The target is the ribosomal subunit interface protein from Bacteria division TA06.

Target sequence: MKINITARHFDLTSALKEYIEETLTKLERFSNHLIEAHVILEKEGYRHIAEMVLHVNRSTLMAKEESDDMYMAADRAAEKLEKQIKRYEERLKDERHRAGSRNKETQGRR

Starting nanobody, numbered sequentially along the chain: QVQLQESGGGLVQAGGSLRLSCAASGSISSNAAMGWYRQAPGKQREFVAISYREKTLYAGSVKGRFTISRDNAKNTVYLQMNSLEPEDTAVYYCNVDQGLREYWGQGTQVTVSA

This is the structural model for those sequences.
Amino acid sequence: MKINITARHFDLTSALKEYIEETLTKLERFSNHLIEAHVILEKEGYRHIAEMVLHVNRSTLMAKEESDDMYMAADRAAEKLEKQIKRYEERLKDERHRAGSRNKETQGRR
Amino acid sequence: QVQLQESGGGLVQAGGSLRLSCAASGSISSNAAMGWYRQAPGKQREFVAISYREKTLYAGSVKGRFTISRDNAKNTVYLQMNSLEPEDTAVYYCNVDQGLREYWGQGTQVTVSA
Repeated sequence: MKINITARHFDLTSALKEYIEETLTKLERFSNHLIEAHVILEKEGYRHIAEMVLHVNRSTLMAKEESDDMYMAADRAAEKLEKQIKRYEERLKDERHRAGSRNKETQGRR
Repeated sequence: QVQLQESGGGLVQAGGSLRLSCAASGSISSNAAMGWYRQAPGKQREFVAISYREKTLYAGSVKGRFTISRDNAKNTVYLQMNSLEPEDTAVYYCNVDQGLREYWGQGTQVTVSA
């Protein structure tokens, strides 16, 4: 998956960049359909805002979270994306199951 | 200002172990991220490990061999390095990041002989 990070109104540190990249890369354990993530980090006074837009096959997932530190905002956004990825993958499994099972007998007939 | 002092580097044979320490002085948030990076001669600096709150993250090349830990009361982060390989030879740098500002140590040399 490609990861692009933009920091607005502050300088992106090496540690924060690596933390976000590694955190998002770990999401690939839940799906092999992840294409590209765009991360926008913004500081407004004491508010630290992390917005993540994740492009997957035929869809886009998004999370925007804020906290009193940027690492936590990024963690919360990534956790929200993880839940959405799992739901997306469950939808794909349901679609494949319905398409693939039309010719099979129901278990209850036996 | 935050000042970082690494220690624990040295020369070790392949398969050996070292424990790096990094003490931070100055005002540091208890929620600061603390981590380790390394730079081998002629290569770019690379991520090794980071600790943030209850989370730890490792580079794939060191996962299972290295362990990061921290003592927030002493503002100190540690890197336990086991099963060292010659490819682990590098200057190891401590990093502390409070989200908007990061600090680097001067580095400690780790040399792993075959």

All structures and mutation effects described here come from computational predictions, not from measurements.

The first candidate, N31S+L57E+D97E+E102R, is predicted to impair binding severely. In the starting binder, D97 hydrogen-bonds to target T13 and Y71, E102 to the backbone of target S14 and A15, and L57 rests against target Y19 and K26, while N31 only grazes target D69. The variant cannot be placed reliably on the target, so no single mutation can be blamed.

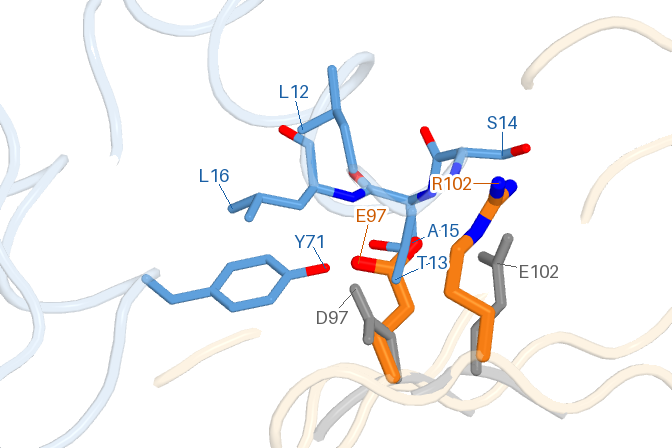
D97E+E102R overlaid on the starting pose, with old side chains in gray, new ones in orange and target residues, including T13, S14, A15 and Y71, in blue. In every panel, a dashed line is a polar contact in that particular model; the text follows the consensus of the predictions, so the two can differ.

E54R+K55R+L57A+L100F is expected to be a much weaker binder. Binder R55 keeps the salt bridge to target D75, and position 54 stays off the interface. However, A57 trades target Y19 and K26 for E22, and F100 only brushes target K43 and H48, where leucine lay against F10 and K43. Binder R53 also loses its salt bridge to target D69. Poorer packing in both CDR2 and CDR3 may contribute.

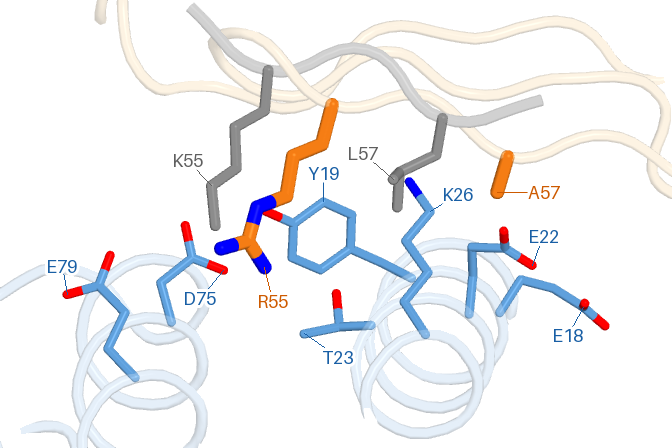
K55R+L57A near target Y19, E22, K26 and D75.

With I50Y alone, predicted affinity decreases sharply. The binder's isoleucine sits against target Y19, and with tyrosine the model finds no dependable binding arrangement. There is probably too little room here for an aromatic ring.

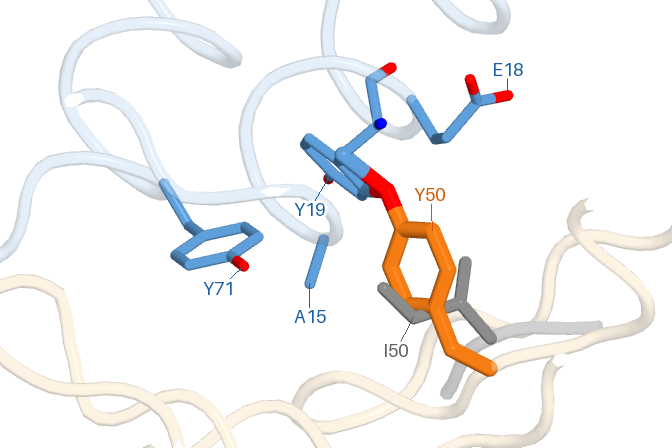
I50Y among target A15, E18, Y19 and Y71.

S30A is computed to be neutral and is not kept. Neither side chain at this CDR1 position holds a contact with the target, and a new one between binder W104 and target S14 brings no evident benefit.

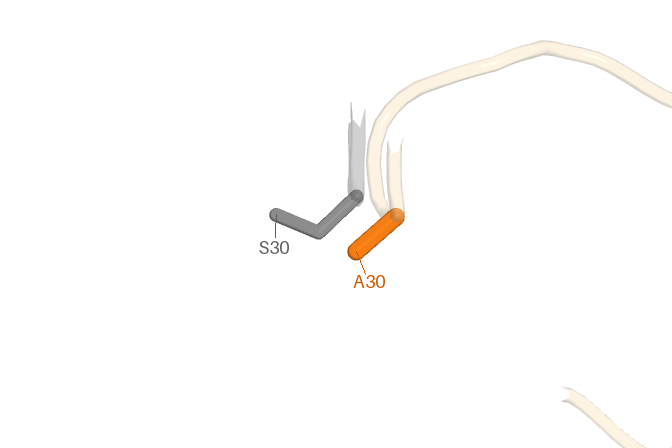
S30A, with no target residue close enough to draw.

I50V is predicted to improve binding and becomes the running best. Valine, shorter by one carbon, still meets target Y19, while binder K55 gains packing against that ring and a hydrogen bond to target T23. The smaller side chain may let CDR2 settle differently against the helix.

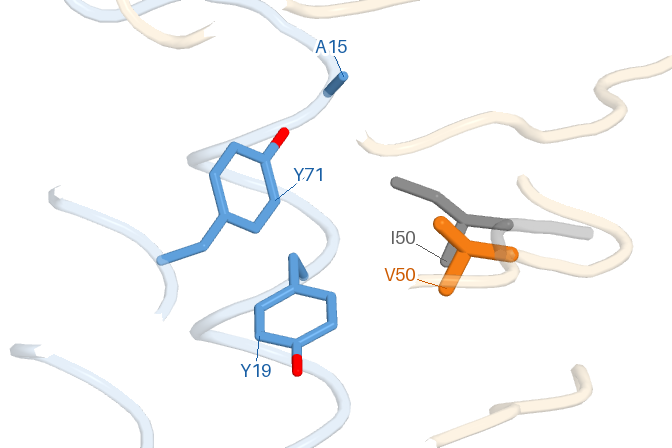
I50V beside target A15, Y19 and Y71.

Adding Y58N leaves predicted affinity about the same, and it is set aside. Tyrosine and asparagine alike only skim target E22 and K26, suggesting that the ring contributes little.

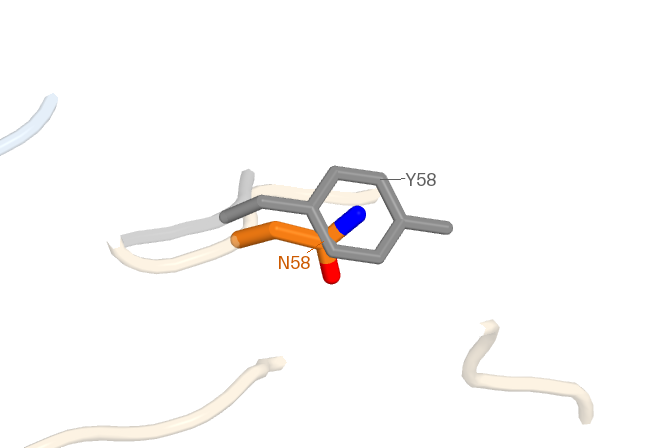
Y58N, shown without any nearby target residue.

The D97N candidate is far less likely to bind, by the model. In the running best, the aspartate hydrogen-bonds to target T13, Y71 and the L16 backbone. Asparagine keeps only the T13 bond and, though still touching Y71, no longer packs against T13 or A15. The two side chains are nearly the same size, so the site appears to need the carboxylate's charge or its ability to accept hydrogen bonds at both oxygens.

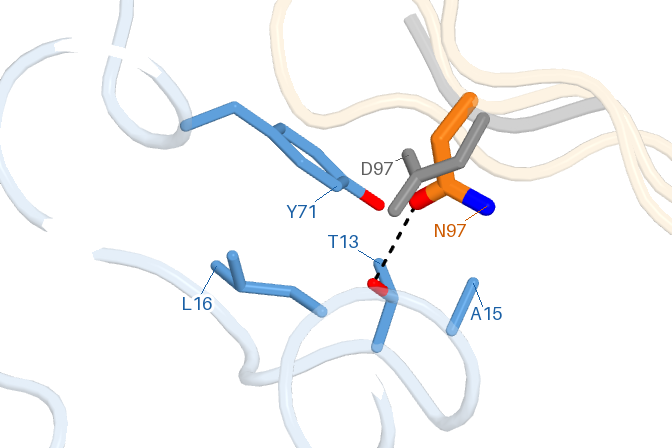
D97N with target T13, A15, L16 and Y71.

E102Y is computed to be strongly unfavorable. The glutamate hydrogen-bonds to the target S14 side chain and the backbone of S14 and A15, whereas tyrosine merely leans on target T13. The pose shifts, and binder V50 leaves target Y19. The first turn of a helix exposes backbone NH groups that suit a carboxylate, so the mutation probably removes an anchor.

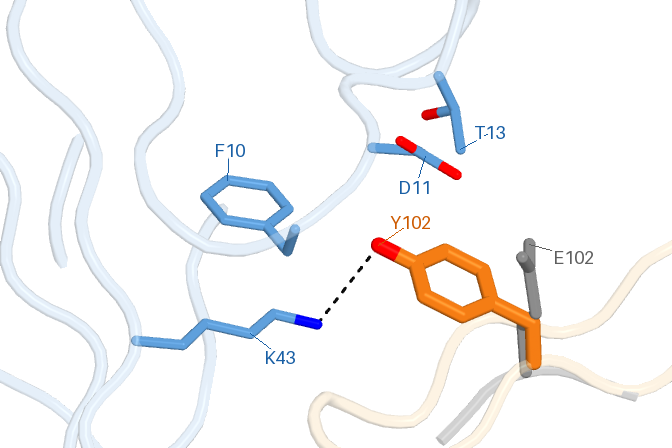
E102Y near target F10, D11, T13 and K43, with the earlier binder overlaid on the new pose.

Predicted affinity increases with G99D, which joins I50V in the running best. Glycine lightly touches target T13, while aspartate lies at the edge of contact with target K43 and H48. Binder L100 also reaches target M70, although E102 loses its bond to the target S14 side chain. Attraction to K43 or a better seated CDR3 could explain the gain.

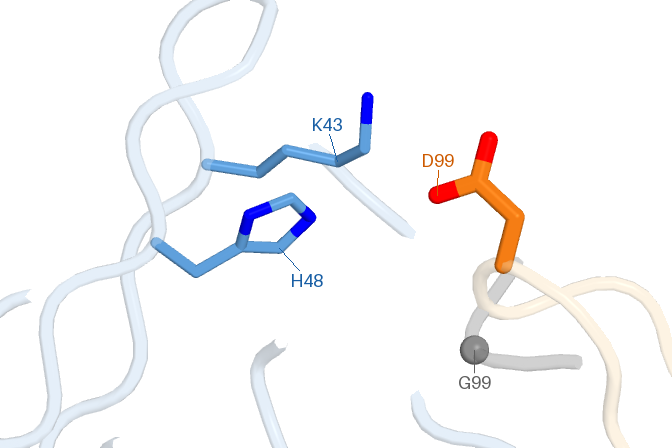
G99D next to target K43 and H48.

E54T makes no appreciable difference to predicted binding and is not retained. This CDR2 position has no lasting target contact with or without its negative charge.

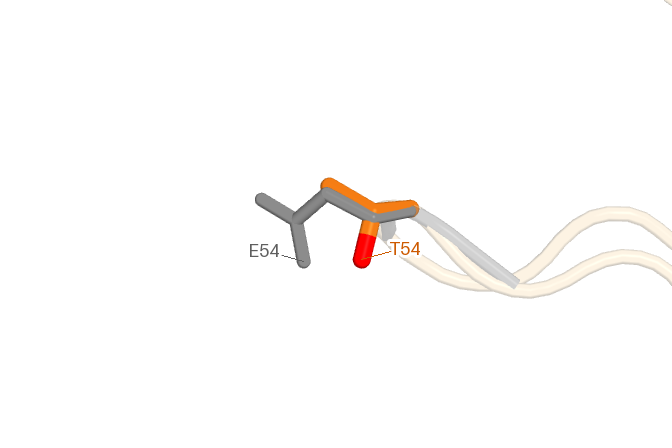
E54T, with no target residue in drawing range.

L57Y is expected to bind about as well as the running best, which stays unchanged. Tyrosine preserves leucine's contacts with target Y19, E22 and K26 and adds a hydrogen bond to T23. Meanwhile, binder V50 and K55 come away from Y19, and K55 gives up its own bond to T23, so gains and losses plausibly cancel.

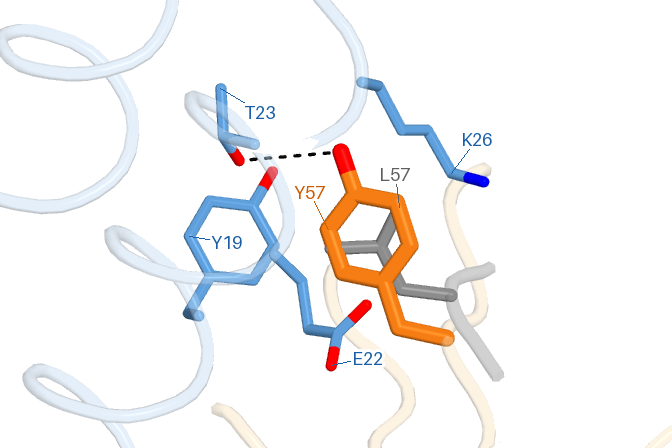
L57Y along target Y19, E22, T23 and K26.

A32S+K55R+L57A+L100F is predicted to impair binding greatly. Several contacts look richer: binder R55 forms salt bridges with target D75 and E79, and F100 adds target H48 to leucine's partners. Against that, position 55 loses target Y19 and T23, A57 loses target K26, and binder E102 no longer bonds to the target A15 backbone. Position 32 remains out of contact. The cause is not isolated, but an extra salt bridge does not ensure a better prediction.

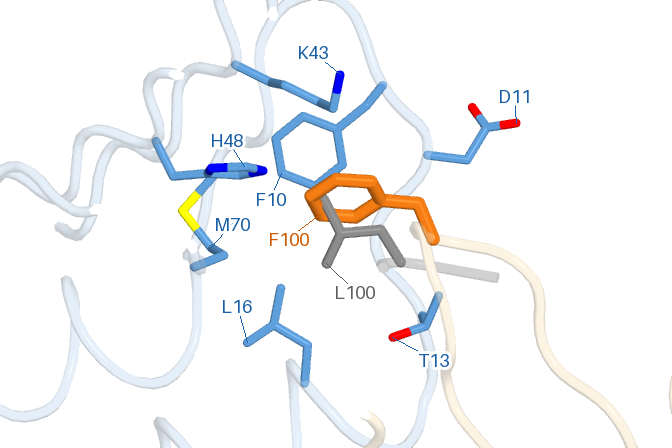
L100F surrounded by target F10, K43, H48 and M70.

For K55V+D99T+L100H+E102Y, predicted affinity decreases steeply. No trustworthy complex emerges, so the new contacts are unknown. The mutations remove the lysine that pairs with target D75 and put a polar ring where leucine meets target F10 and M70. E102Y was already very unfavorable alone and might be sufficient here.

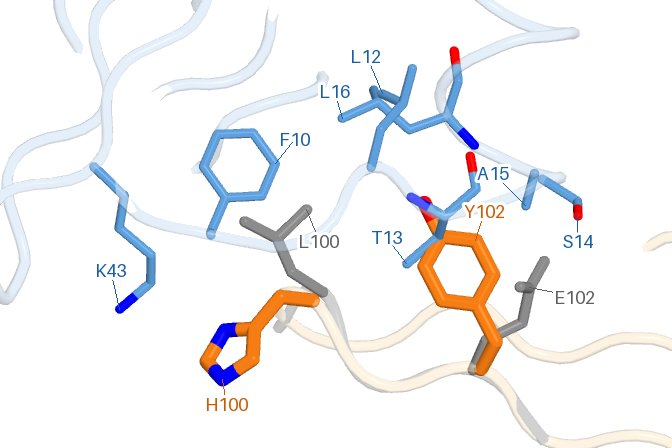
L100H+E102Y superimposed on the earlier pose, near target F10, T13, S14 and K43.

Y52T+K55L+L57W+D97E is much less likely to bind, according to the model. Binder Y52 lies against target Y19, D69 and Y71 and hydrogen-bonds to D69 and the M72 backbone, but threonine retains only the Y71 contact. L55 cannot form the salt bridge to target D75, and W57 exchanges target E22 and K26 for E18. E97 keeps its hydrogen bonds to target T13 and Y71 but leaves A15. The stripped polar contacts in CDR2 are a plausible cause, though not a proven one.

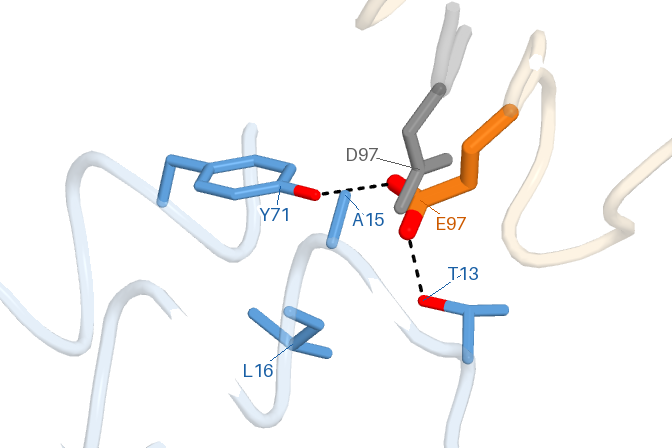
D97E beside target T13, A15, L16 and Y71.

The combination Y52W+Y58A+N95K+D97R is computed to be highly unfavorable. It yields no reliable pose to inspect. Binder Y58 and N95 had only marginal contacts, whereas Y52 and D97 both engaged target Y71. Given the D97N result, a long, positive arginine at 97 is a reasonable suspect, and tryptophan at 52 also lacks the tyrosine hydroxyl.

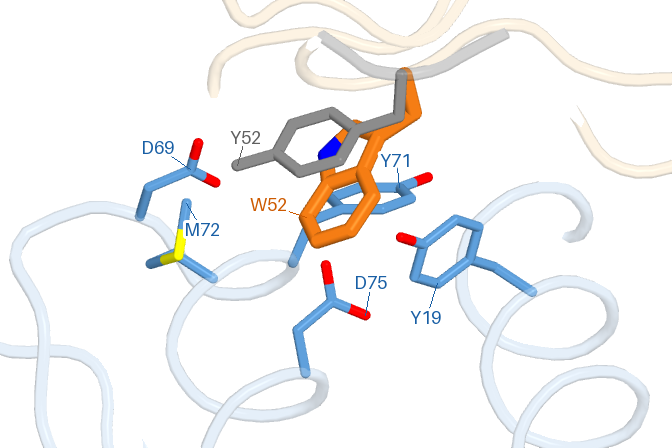
Y52W placed on the earlier pose, with target Y19, D69, Y71 and M72.

The L100M candidate is expected to be a weaker binder. Methionine still touches target F10 and M70 but exchanges K43 for L16, and binder K55 loses its hydrogen bond to target T23. Branched leucine may fit this hydrophobic patch better than a more flexible chain.

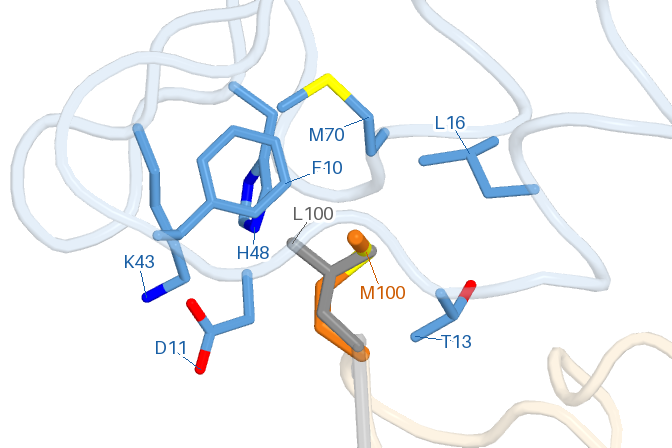
L100M among target F10, L16, K43 and M70.

V50I+E54T+L57P+Y58N is predicted to improve binding and becomes the running best. The restored isoleucine contacts target A15 as well as Y19, and proline keeps target Y19 and E22 while releasing K26. Binder D99 now hydrogen-bonds to target H48, K55 lies against target D75 but loses its T23 bond, and binder Y37 shifts its packing from target E18 to S14. E54T and Y58N were each neutral, and valine earlier outperformed isoleucine, so proline may reshape CDR2 in a way that suits I50. No candidate tests L57P alone.

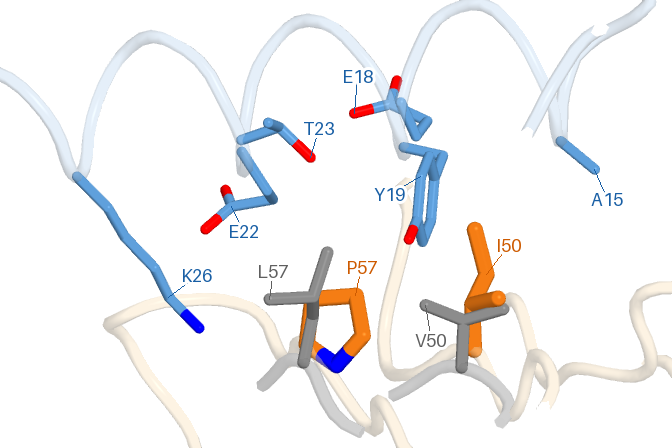
V50I+L57P along target A15, Y19, E22 and K26.

With A33S, predicted affinity is essentially unchanged, and alanine stays. Serine keeps the packing against target Y71 and adds a hydrogen bond to it, which may only repay the cost of taking a hydroxyl out of water.

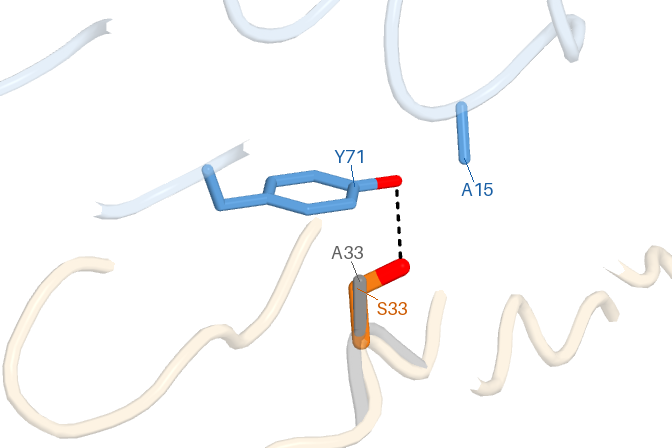
A33S near target A15 and Y71.

I28V is computed to be neutral and is not carried forward. This CDR1 position does not engage the target with either side chain.

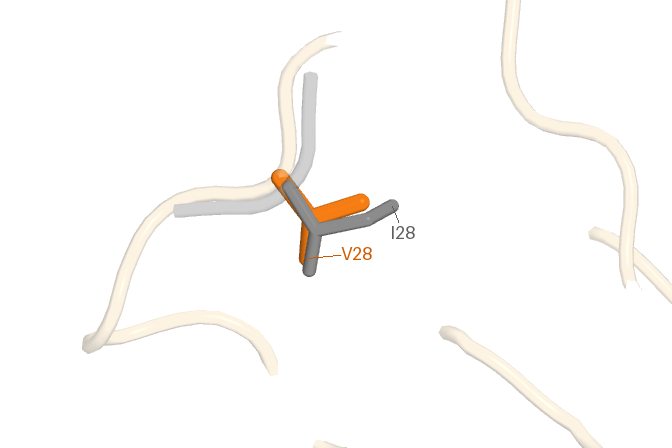
I28V, with no target residue near enough to appear.

The best design overall carries E54T+L57P+Y58N+G99D relative to the start. It is expected to be a much stronger binder than the starting nanobody, and its interface is modelled with confidence.

Its sequence: QVQLQESGGGLVQAGGSLRLSCAASGSISSNAAMGWYRQAPGKQREFVAISYRTKTPNAGSVKGRFTISRDNAKNTVYLQMNSLEPEDTAVYYCNVDQDLREYWGQGTQVTVSA

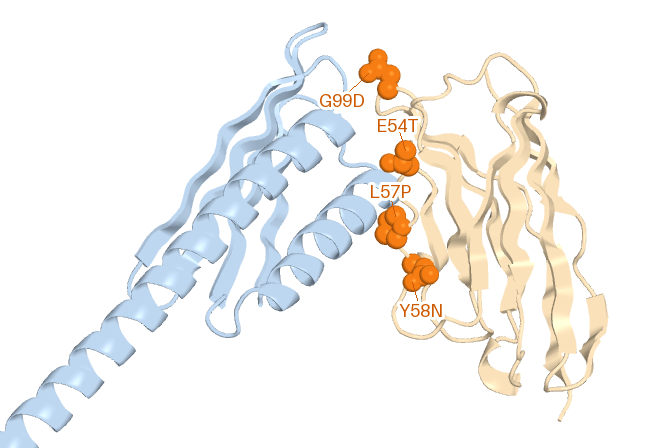
The whole final complex, with the target in pale blue, the binder in pale orange and side chains that differ from the start as orange spheres.

The predictions favor a binder that presents carboxylates to the start of the target helix around T13, S14 and A15. Binder D97 and E102 do this, and single mutations that neutralize either are very costly. Nearby, the model prefers leucine at 100, against target F10, K43 and M70, and aspartate over glycine at 99, beside target K43 and H48.

Around target Y19 and Y71, the favored binder has a compact aliphatic residue at 50, with the choice of valine or isoleucine apparently depending on its neighbors. It also keeps Y52 for packing and hydrogen bonds and K55 for pairing with target D75, although both were changed only alongside other mutations. Binder position 57 accepts leucine, tyrosine or, in the best combination, proline, while 28, 30, 33, 54 and 58 tolerate the single mutations tried.

The predictions argue against tyrosine at binder position 50, methionine at 100 and loss of the acids at 97 and 102. They also give little reason to add hydrogen bonds or salt bridges at the expense of existing contacts.